User: The target is a bacterial DUF433 domain-containing protein.

Target sequence: MDTPNPLVEIDPEKLGGTPVFFGTRVPIQNLFDCLEEGESLNQFLDQFPTVTRAQALAVLEESKQRLILSYARTA

Starting minibinder sequence: SMAERLLQILKDRYALYRSGKKSKEYLVRFVEAYLASNEAEKGKPVKSPADMKAYDEIISLSEEILAELNQ

Predicted starting complex, target first:
């Protein structure tokens, strides 16, 4: 109860410790690989159904905020 | 079918690796996640015989790819 569920987990027995969506074996990077190939978020979720839409959107939102915040701090 | 589409996606990603467009590390990450995801889907009830065959092929091909990449 002290902390919310993390968005990302690292498990040495999953893909050598590559960061994955919490509760899955799907690397965070696979979402970005899929989008960079021109596929939709819906296509990613179809390929990796253990990832929820909410999880994928949260990763995208955090990535967006970190990037924007980075530039705001250097202005 | 969905399962047959998933099989074709796996074949396409393997081809990208074979052509040099994607790295070994990329393919390992994709296939390990894909194998785990499709094993979970295969274990769910109410699958047509065609879907079960496609899931079996996905699993078999995924395992063959990982064996190759771990040489």
């Amino acid at each position: 109860m002290d902390t919310p569920n993390p968005l990302v987990e690292i498990d040495p027995e999953k893909l050598g410790g590559t960061p994955v969506f919490f509760g899955t074996r799907v690397p965070i990077q696979n979402l970005f690989d899929c989008l960079e190939e021109g596929e939709s978020l819906n296509q990613f979720l179809d390929q990796f159904p253990t990832v929820t839409r909410a999880q994928a959107l949260a990763v995208l939102e955090e990535s967006k905020q970190r990037l924007i915040l980075s530039y705001a701090r250097t202005a | 079918s969905m399962a047959e589409r998933l099989l074709q996606i796996l074949k396409d990603r393997y081809a990208l690796y074979r052509s040099g467009k994607k790295s070994k590390e990329y393919l390992v990450r994709f296939v390990e996640a894909y194998l785990a995801s499709n094993e979970a889907e295969k274990g769910k009830p109410v699958k047509s015989p065609a879907d079960m065959k496609a899931y079996d092929e996905i699993i078999s091909l995924s395992e063959e790819i990982l064996a190759e990449l771990n040489q």

Every structure and binding effect here is computed rather than measured.

Which way does binding move with arginine in place of the binder's Phe30?

Advisor: Predicted binding deteriorates. Phe30, on the binder's second helix, rests against target Phe48. The variant has no reliable pose, but trading an aromatic contact for a charged group is a plausible cost.

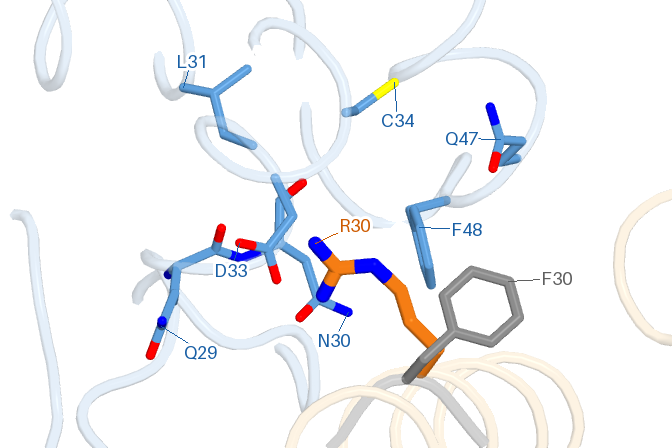
Arginine (orange) in place of binder Phe30 (gray), overlaid on the parent's pose, with target residues including Gln47 and Phe48 in blue. Dashes in these pictures mark polar contacts in a single prediction; the text counts only contacts that most of the models share.

User: Would glutamate in place of the binder's Leu6 leave binding unaffected?

Advisor: No, binding is predicted to drop. Leu6, on the first helix, touches target Gln47. The variant cannot be placed with confidence, though a charge may be a poor substitute for that nonpolar packing.

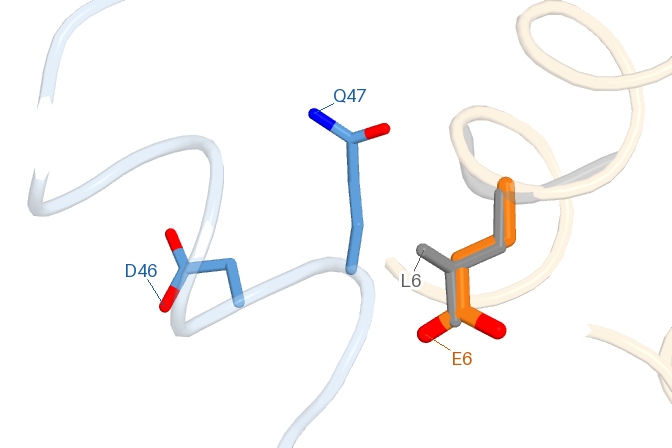
Glutamate in place of binder Leu6, overlaid on the parent's pose beside target Asp46 and Gln47.

User: If the binder carries isoleucine in place of Glu32, does binding get stronger?

Advisor: No, it is expected to stay about the same, so the parent is kept. Glu32, on the second helix, lies against target Leu15. A hydrophobic partner might seem to suit leucine, but no gain appears, and isoleucine's contacts are uncertain.

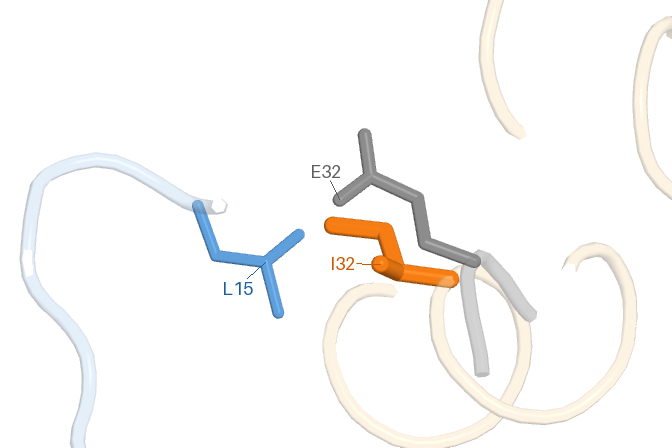
Isoleucine in place of binder Glu32, beside target Leu15.

User: Is glutamate in place of the binder's Arg13 enhancing, neutral or detrimental?

Advisor: Detrimental to predicted affinity. From the first helix, Arg13 forms a salt bridge with target Glu39 and a hydrogen bond to target Gln47. No dependable pose emerges, but reversing the charge probably turns attraction into repulsion.

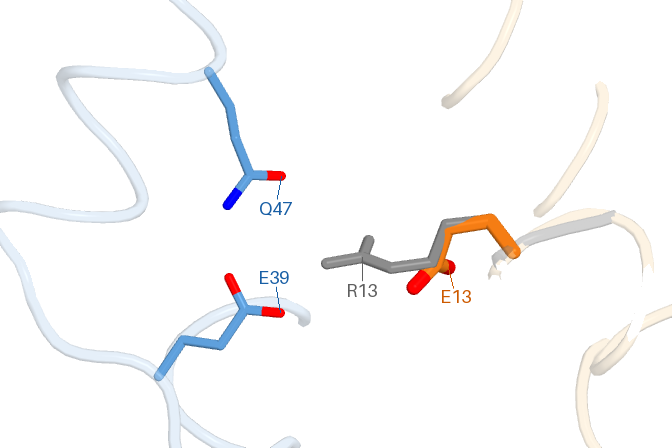
Glutamate in place of binder Arg13, overlaid on the parent's pose near target Glu39 and Gln47.

User: What is expected from tryptophan in place of the binder's Ala33?

Advisor: Binding is expected to be impaired relative to the parent. This second-helix alanine nestles against target Val26 and Phe48. Tryptophan's position is unresolved; it may simply be too large for the space.

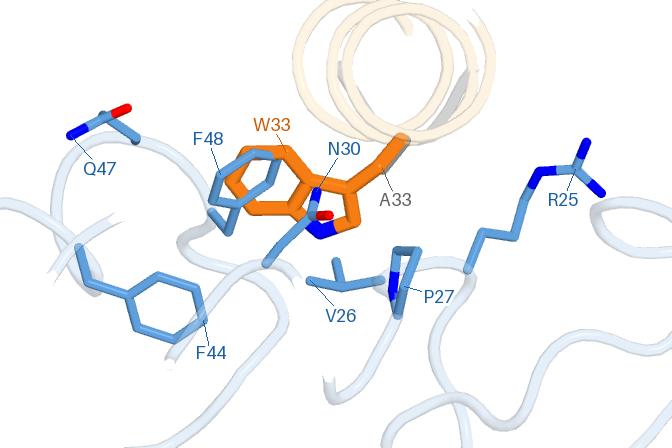
Tryptophan in place of binder Ala33, overlaid on the parent's pose near target Val26, Pro27 and Phe48.

User: Up, down or flat: how does threonine in place of the binder's Arg29 affect binding?

Advisor: Down, by prediction. Arg29, on the second helix, leans on target Gln29 and makes a salt bridge with target Asp33. The new contacts are uncertain, but short, neutral threonine cannot supply that charge pair.

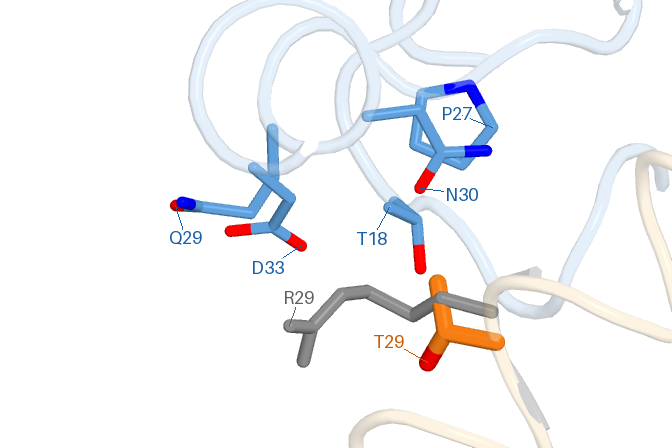
Threonine in place of binder Arg29, near target Gln29, Asn30 and Asp33.

User: In which direction does glutamate in place of the binder's Ala33 move binding?

Advisor: Downward, in the prediction. The variant has no trustworthy pose to compare with alanine's fit against target Val26 and Phe48. Together with the tryptophan result, this suggests that the hydrophobic patch prefers a small side chain.

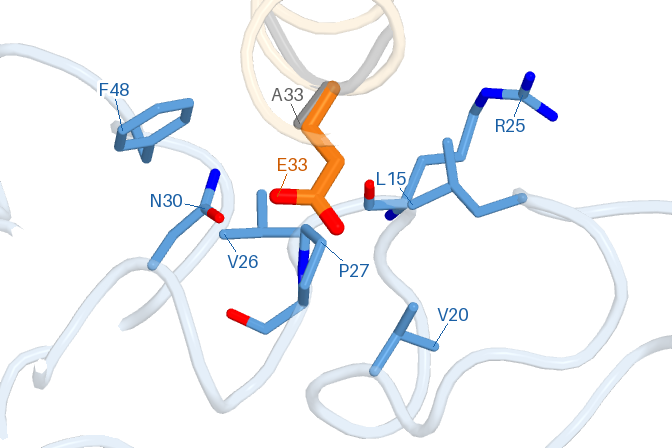
Glutamate in place of binder Ala33, overlaid on the parent's pose near target Arg25, Val26 and Phe48.

User: Is binding unaffected by leucine in place of the binder's Ile9?

Advisor: Yes, predicted binding is essentially unaffected. Ile9, on the first helix, contacts target Gln47. Leucine's placement is unclear, though its similar size and greasiness may serve equally well. The starting design remains the parent.

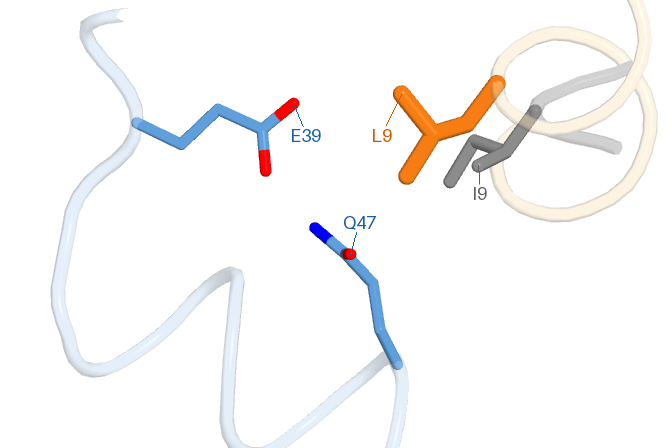
Leucine in place of binder Ile9, near target Glu39 and Gln47.

User: Would aspartate in place of the binder's Ser37 strengthen binding?

Advisor: Yes, it is predicted to get stronger. This second-helix serine only grazes target Gln47, Phe48 and Pro49. With aspartate the pose shifts, and the residue meets target Phe48, Pro49 and Thr50, hydrogen bonding to both the backbone and side chain of Thr50. Those bonds plausibly explain the gain. This design becomes the parent.

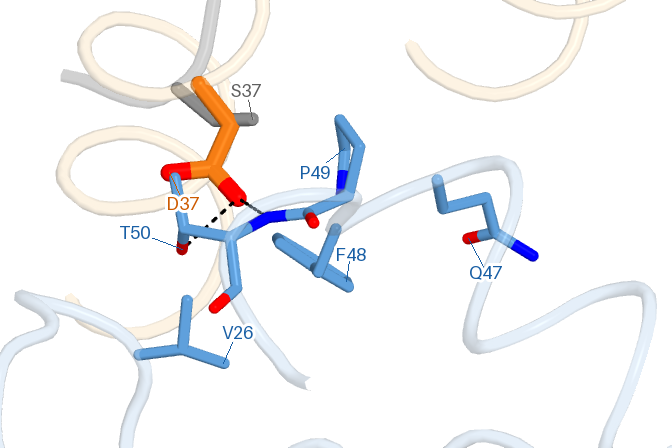
Aspartate in place of binder Ser37, near target Phe48, Pro49 and Thr50.

User: How would you classify lysine in place of the binder's Leu16?

Advisor: Strongly enhancing for computed affinity. Neither side chain at this first-helix position holds a steady target contact, so direct contacts do not explain it. The pose shifts, bringing binder Leu6 against target Pro49, binder Tyr26 against target Glu37, and binder Lys22 into a salt bridge with target Glu39. The benefit may therefore be indirect. Lys16 joins Asp37 in the parent.

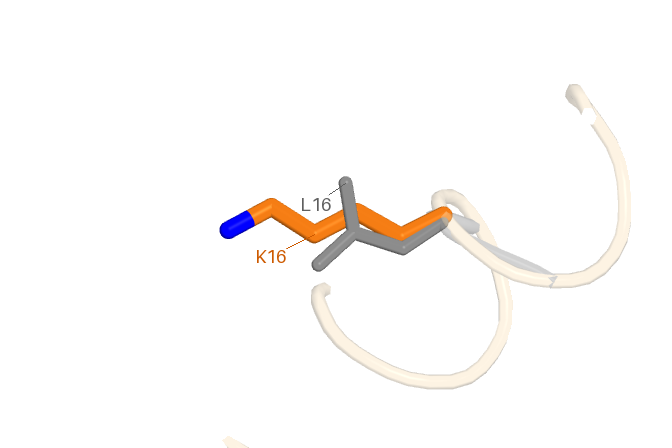
Lysine in place of binder Leu16, with the old binder overlaid on the new pose and no target residue close enough to draw.

User: How should leucine in place of the binder's Phe30 compare with that parent?

Advisor: Binding is expected to be greatly impaired. The ring now sits against target Gln47 and Phe48. The variant's arrangement is uncertain, but with both leucine and arginine faring worse, the ring's shape seems to matter beyond hydrophobicity alone.

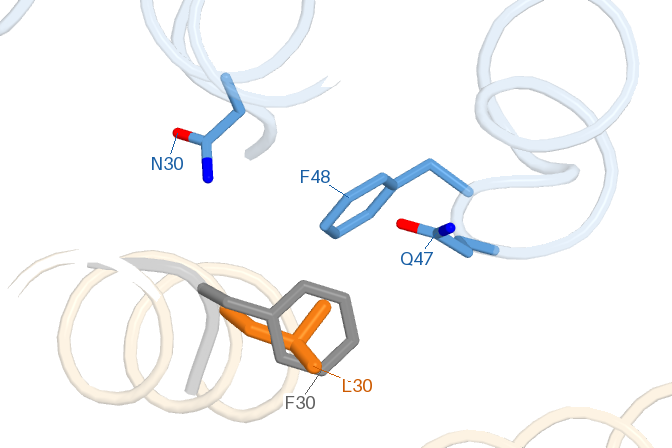
Leucine in place of binder Phe30, overlaid on the parent's pose near target Asn30, Gln47 and Phe48.

User: Up, down or flat for lysine in place of the binder's Arg13?

Advisor: Predicted binding goes up. In the parent, Arg13 pairs with target Glu39 but no longer hydrogen bonds to target Gln47. Lysine does both, perhaps because its compact charged tip suits the shifted pose. Lys13 is carried forward in the new parent, where binder Tyr26 also gains contact with target Cys34 and binder Lys22 loses its salt bridge to target Glu37.

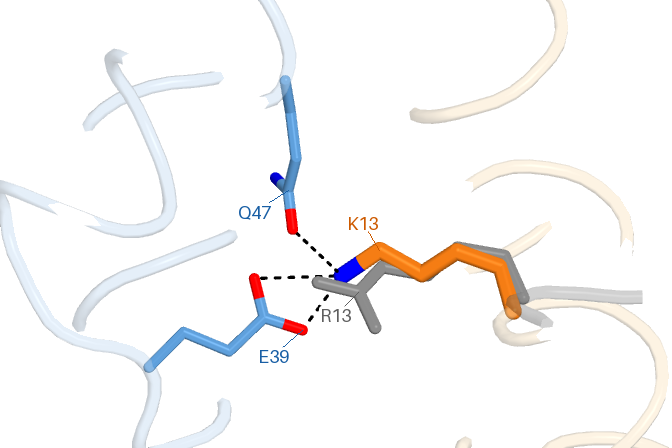
Lysine in place of binder Arg13, near target Glu39 and Gln47.

User: Which way does binding go with arginine in place of the binder's Tyr26?

Advisor: Modelled binding deteriorates. Tyr26, on the second helix, covers target Asp33, Cys34 and Glu37 and hydrogen bonds to target Glu39. Arginine forms salt bridges with target Asp33, Glu36 and Glu37 but gives up Cys34 and Glu39, while binder Lys22 switches its salt bridge from target Glu39 to Glu37. Added charge pairs apparently cannot replace the tyrosine's fit.

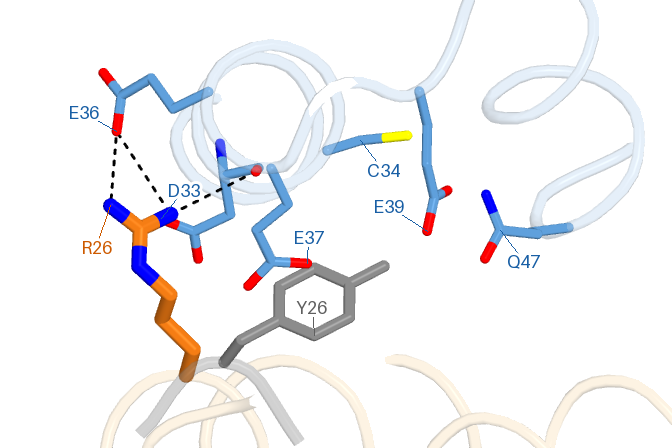
Arginine in place of binder Tyr26, near target Asp33, Cys34, Glu36, Glu37 and Glu39.

User: Would tryptophan in place of the binder's Leu6 leave binding unchanged?

Advisor: No, predicted binding drops sharply. Tryptophan keeps leucine's contact with target Pro49 and adds a hydrogen bond to the backbone of target Asp46, a residue that binder Arg5 now pairs with. However, binder Met2, Tyr26 and Asp37 lose contacts with target Pro49, Cys34 and Arg25, respectively. The bulky ring may unsettle the wider interface.

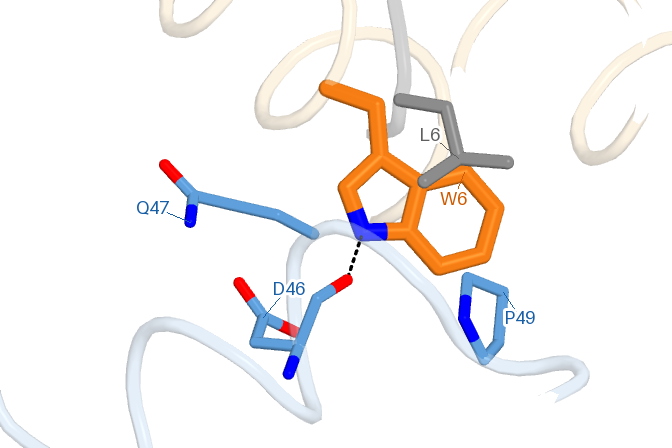
Tryptophan in place of binder Leu6, near target Asp46, Gln47 and Pro49.

User: If the binder carries serine in place of Asp37, does binding strengthen?

Advisor: No, it is predicted to weaken instead. In this parent, aspartate sits against target Val26 and Thr50, hydrogen bonding to Thr50 and the backbone of target Arg25. Serine merely brushes Val26 and Thr50, and seems too short to make those bonds.

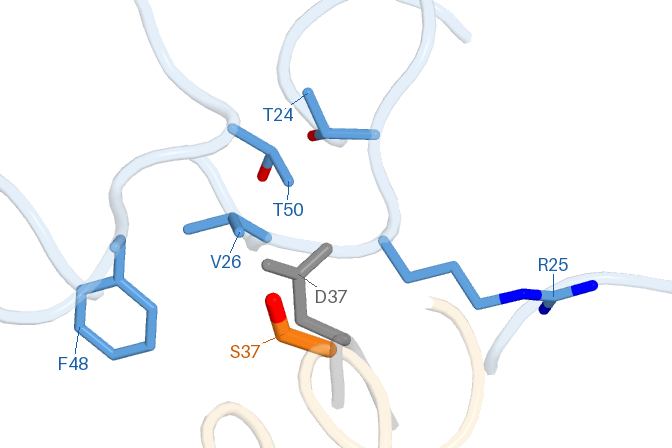
Serine in place of binder Asp37, near target Arg25, Val26 and Thr50.

User: Enhancing, neutral or detrimental: tyrosine in place of the binder's Arg29?

Advisor: Severely detrimental to predicted affinity. The backbone hydrogen bond to target Asn30 survives, but the contact with target Gln29 and the salt bridge to target Asp33 vanish. As with threonine, losing the long, positive side chain is the likely cost.

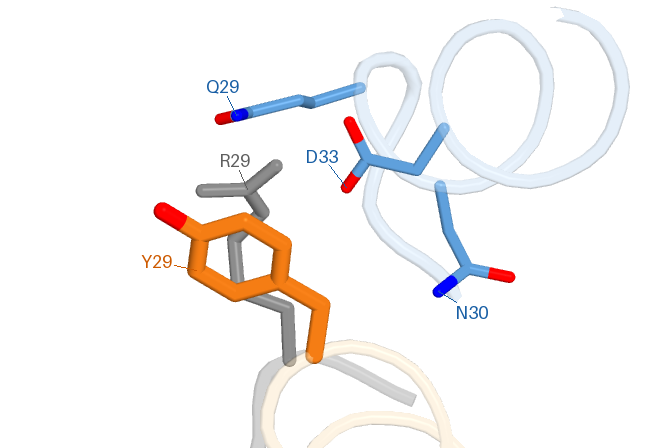
Tyrosine in place of binder Arg29, near target Gln29, Asn30 and Asp33.

User: What is the expected outcome of lysine in place of the binder's Tyr26?

Advisor: Predicted binding is far below the parent's. Lysine still touches target Glu37 and gains a salt bridge to target Glu36, but loses tyrosine's contacts with target Asp33, Cys34 and Glu39. As with arginine, binder Lys22 changes partners and binder Asp37 loses its bond to target Arg25. Although acidic, this patch seems to prefer a broad ring with a hydroxyl.

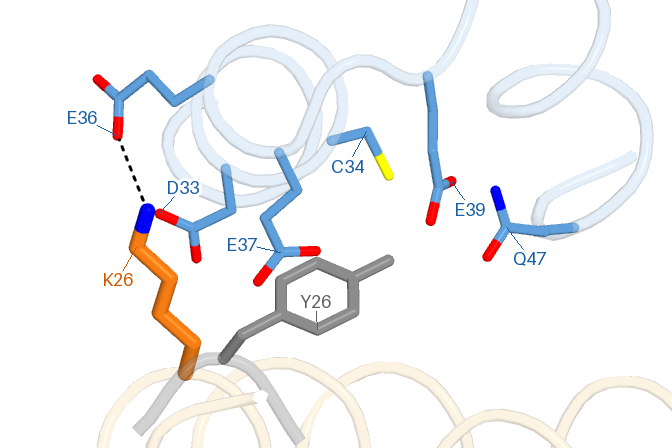
Lysine in place of binder Tyr26, near target Asp33, Cys34, Glu36, Glu37 and Glu39.

User: Up, down or flat with glutamine in place of the binder's Asp37?

Advisor: Flat, by prediction, so the parent keeps aspartate. Glutamine retains the contacts with target Val26 and Thr50, including the Thr50 hydrogen bond. It also touches target Phe48 and bonds to the backbone of target Gln47 instead of Arg25. Reach and hydrogen bonding thus appear more important here than negative charge.

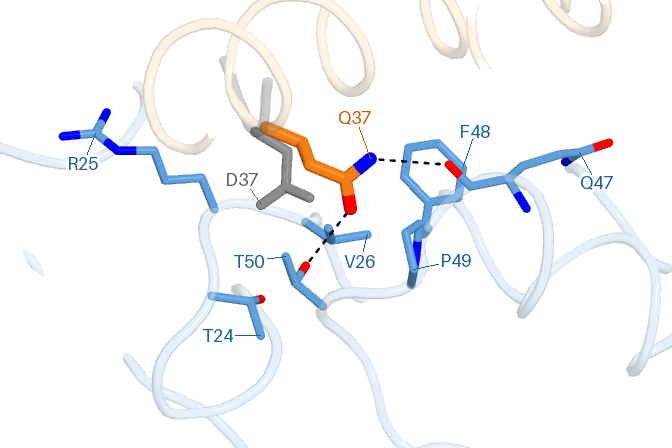
Glutamine in place of binder Asp37, near target Val26, Gln47, Phe48 and Thr50.

User: Which design is best overall, and what does this target want from a binder?

Advisor: The best design carries three mutations: lysine in place of Arg13, lysine in place of Leu16 and aspartate in place of Ser37. It is predicted to bind far better than the start, with a confidently modelled interface.

Final sequence: SMAERLLQILKDKYAKYRSGKKSKEYLVRFVEAYLADNEAEKGKPVKSPADMKAYDEIISLSEEILAELNQ

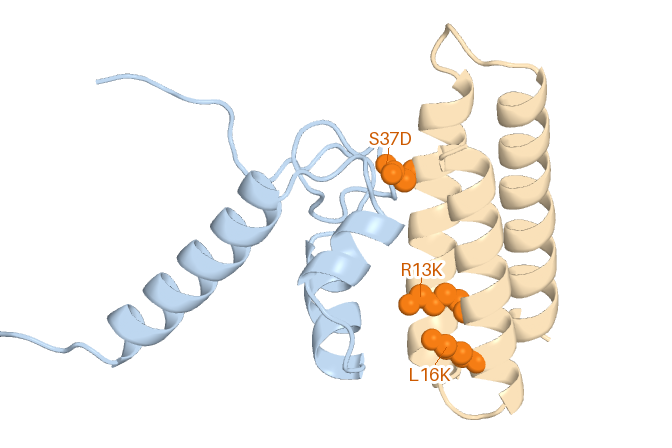
The final complex, with the target pale blue, the binder pale orange and the side chains that differ from the start as orange spheres.

The predictions favor an interface carried mainly by the binder's second helix. They favor aromatic rings at binder positions 26 and 30: tyrosine across target Asp33, Cys34 and Glu37, and phenylalanine against target Gln47 and Phe48. Binder position 33 does best as a small alanine, and position 37 as a polar residue long enough to hydrogen bond to target Thr50, either aspartate or glutamine.

Positive charge is favored at binder position 29, where arginine meets target Asp33, and at position 13, where lysine meets target Glu39. On the binder's first helix, leucine suits position 6, either isoleucine or leucine suits position 9, and lysine at position 16 appears to help indirectly.

The predictions argue against tryptophan or glutamate at binder positions 6 and 33, removing the positive charge at 13 or 29, shortening 37 to serine, and giving up either aromatic ring, even where new salt bridges result.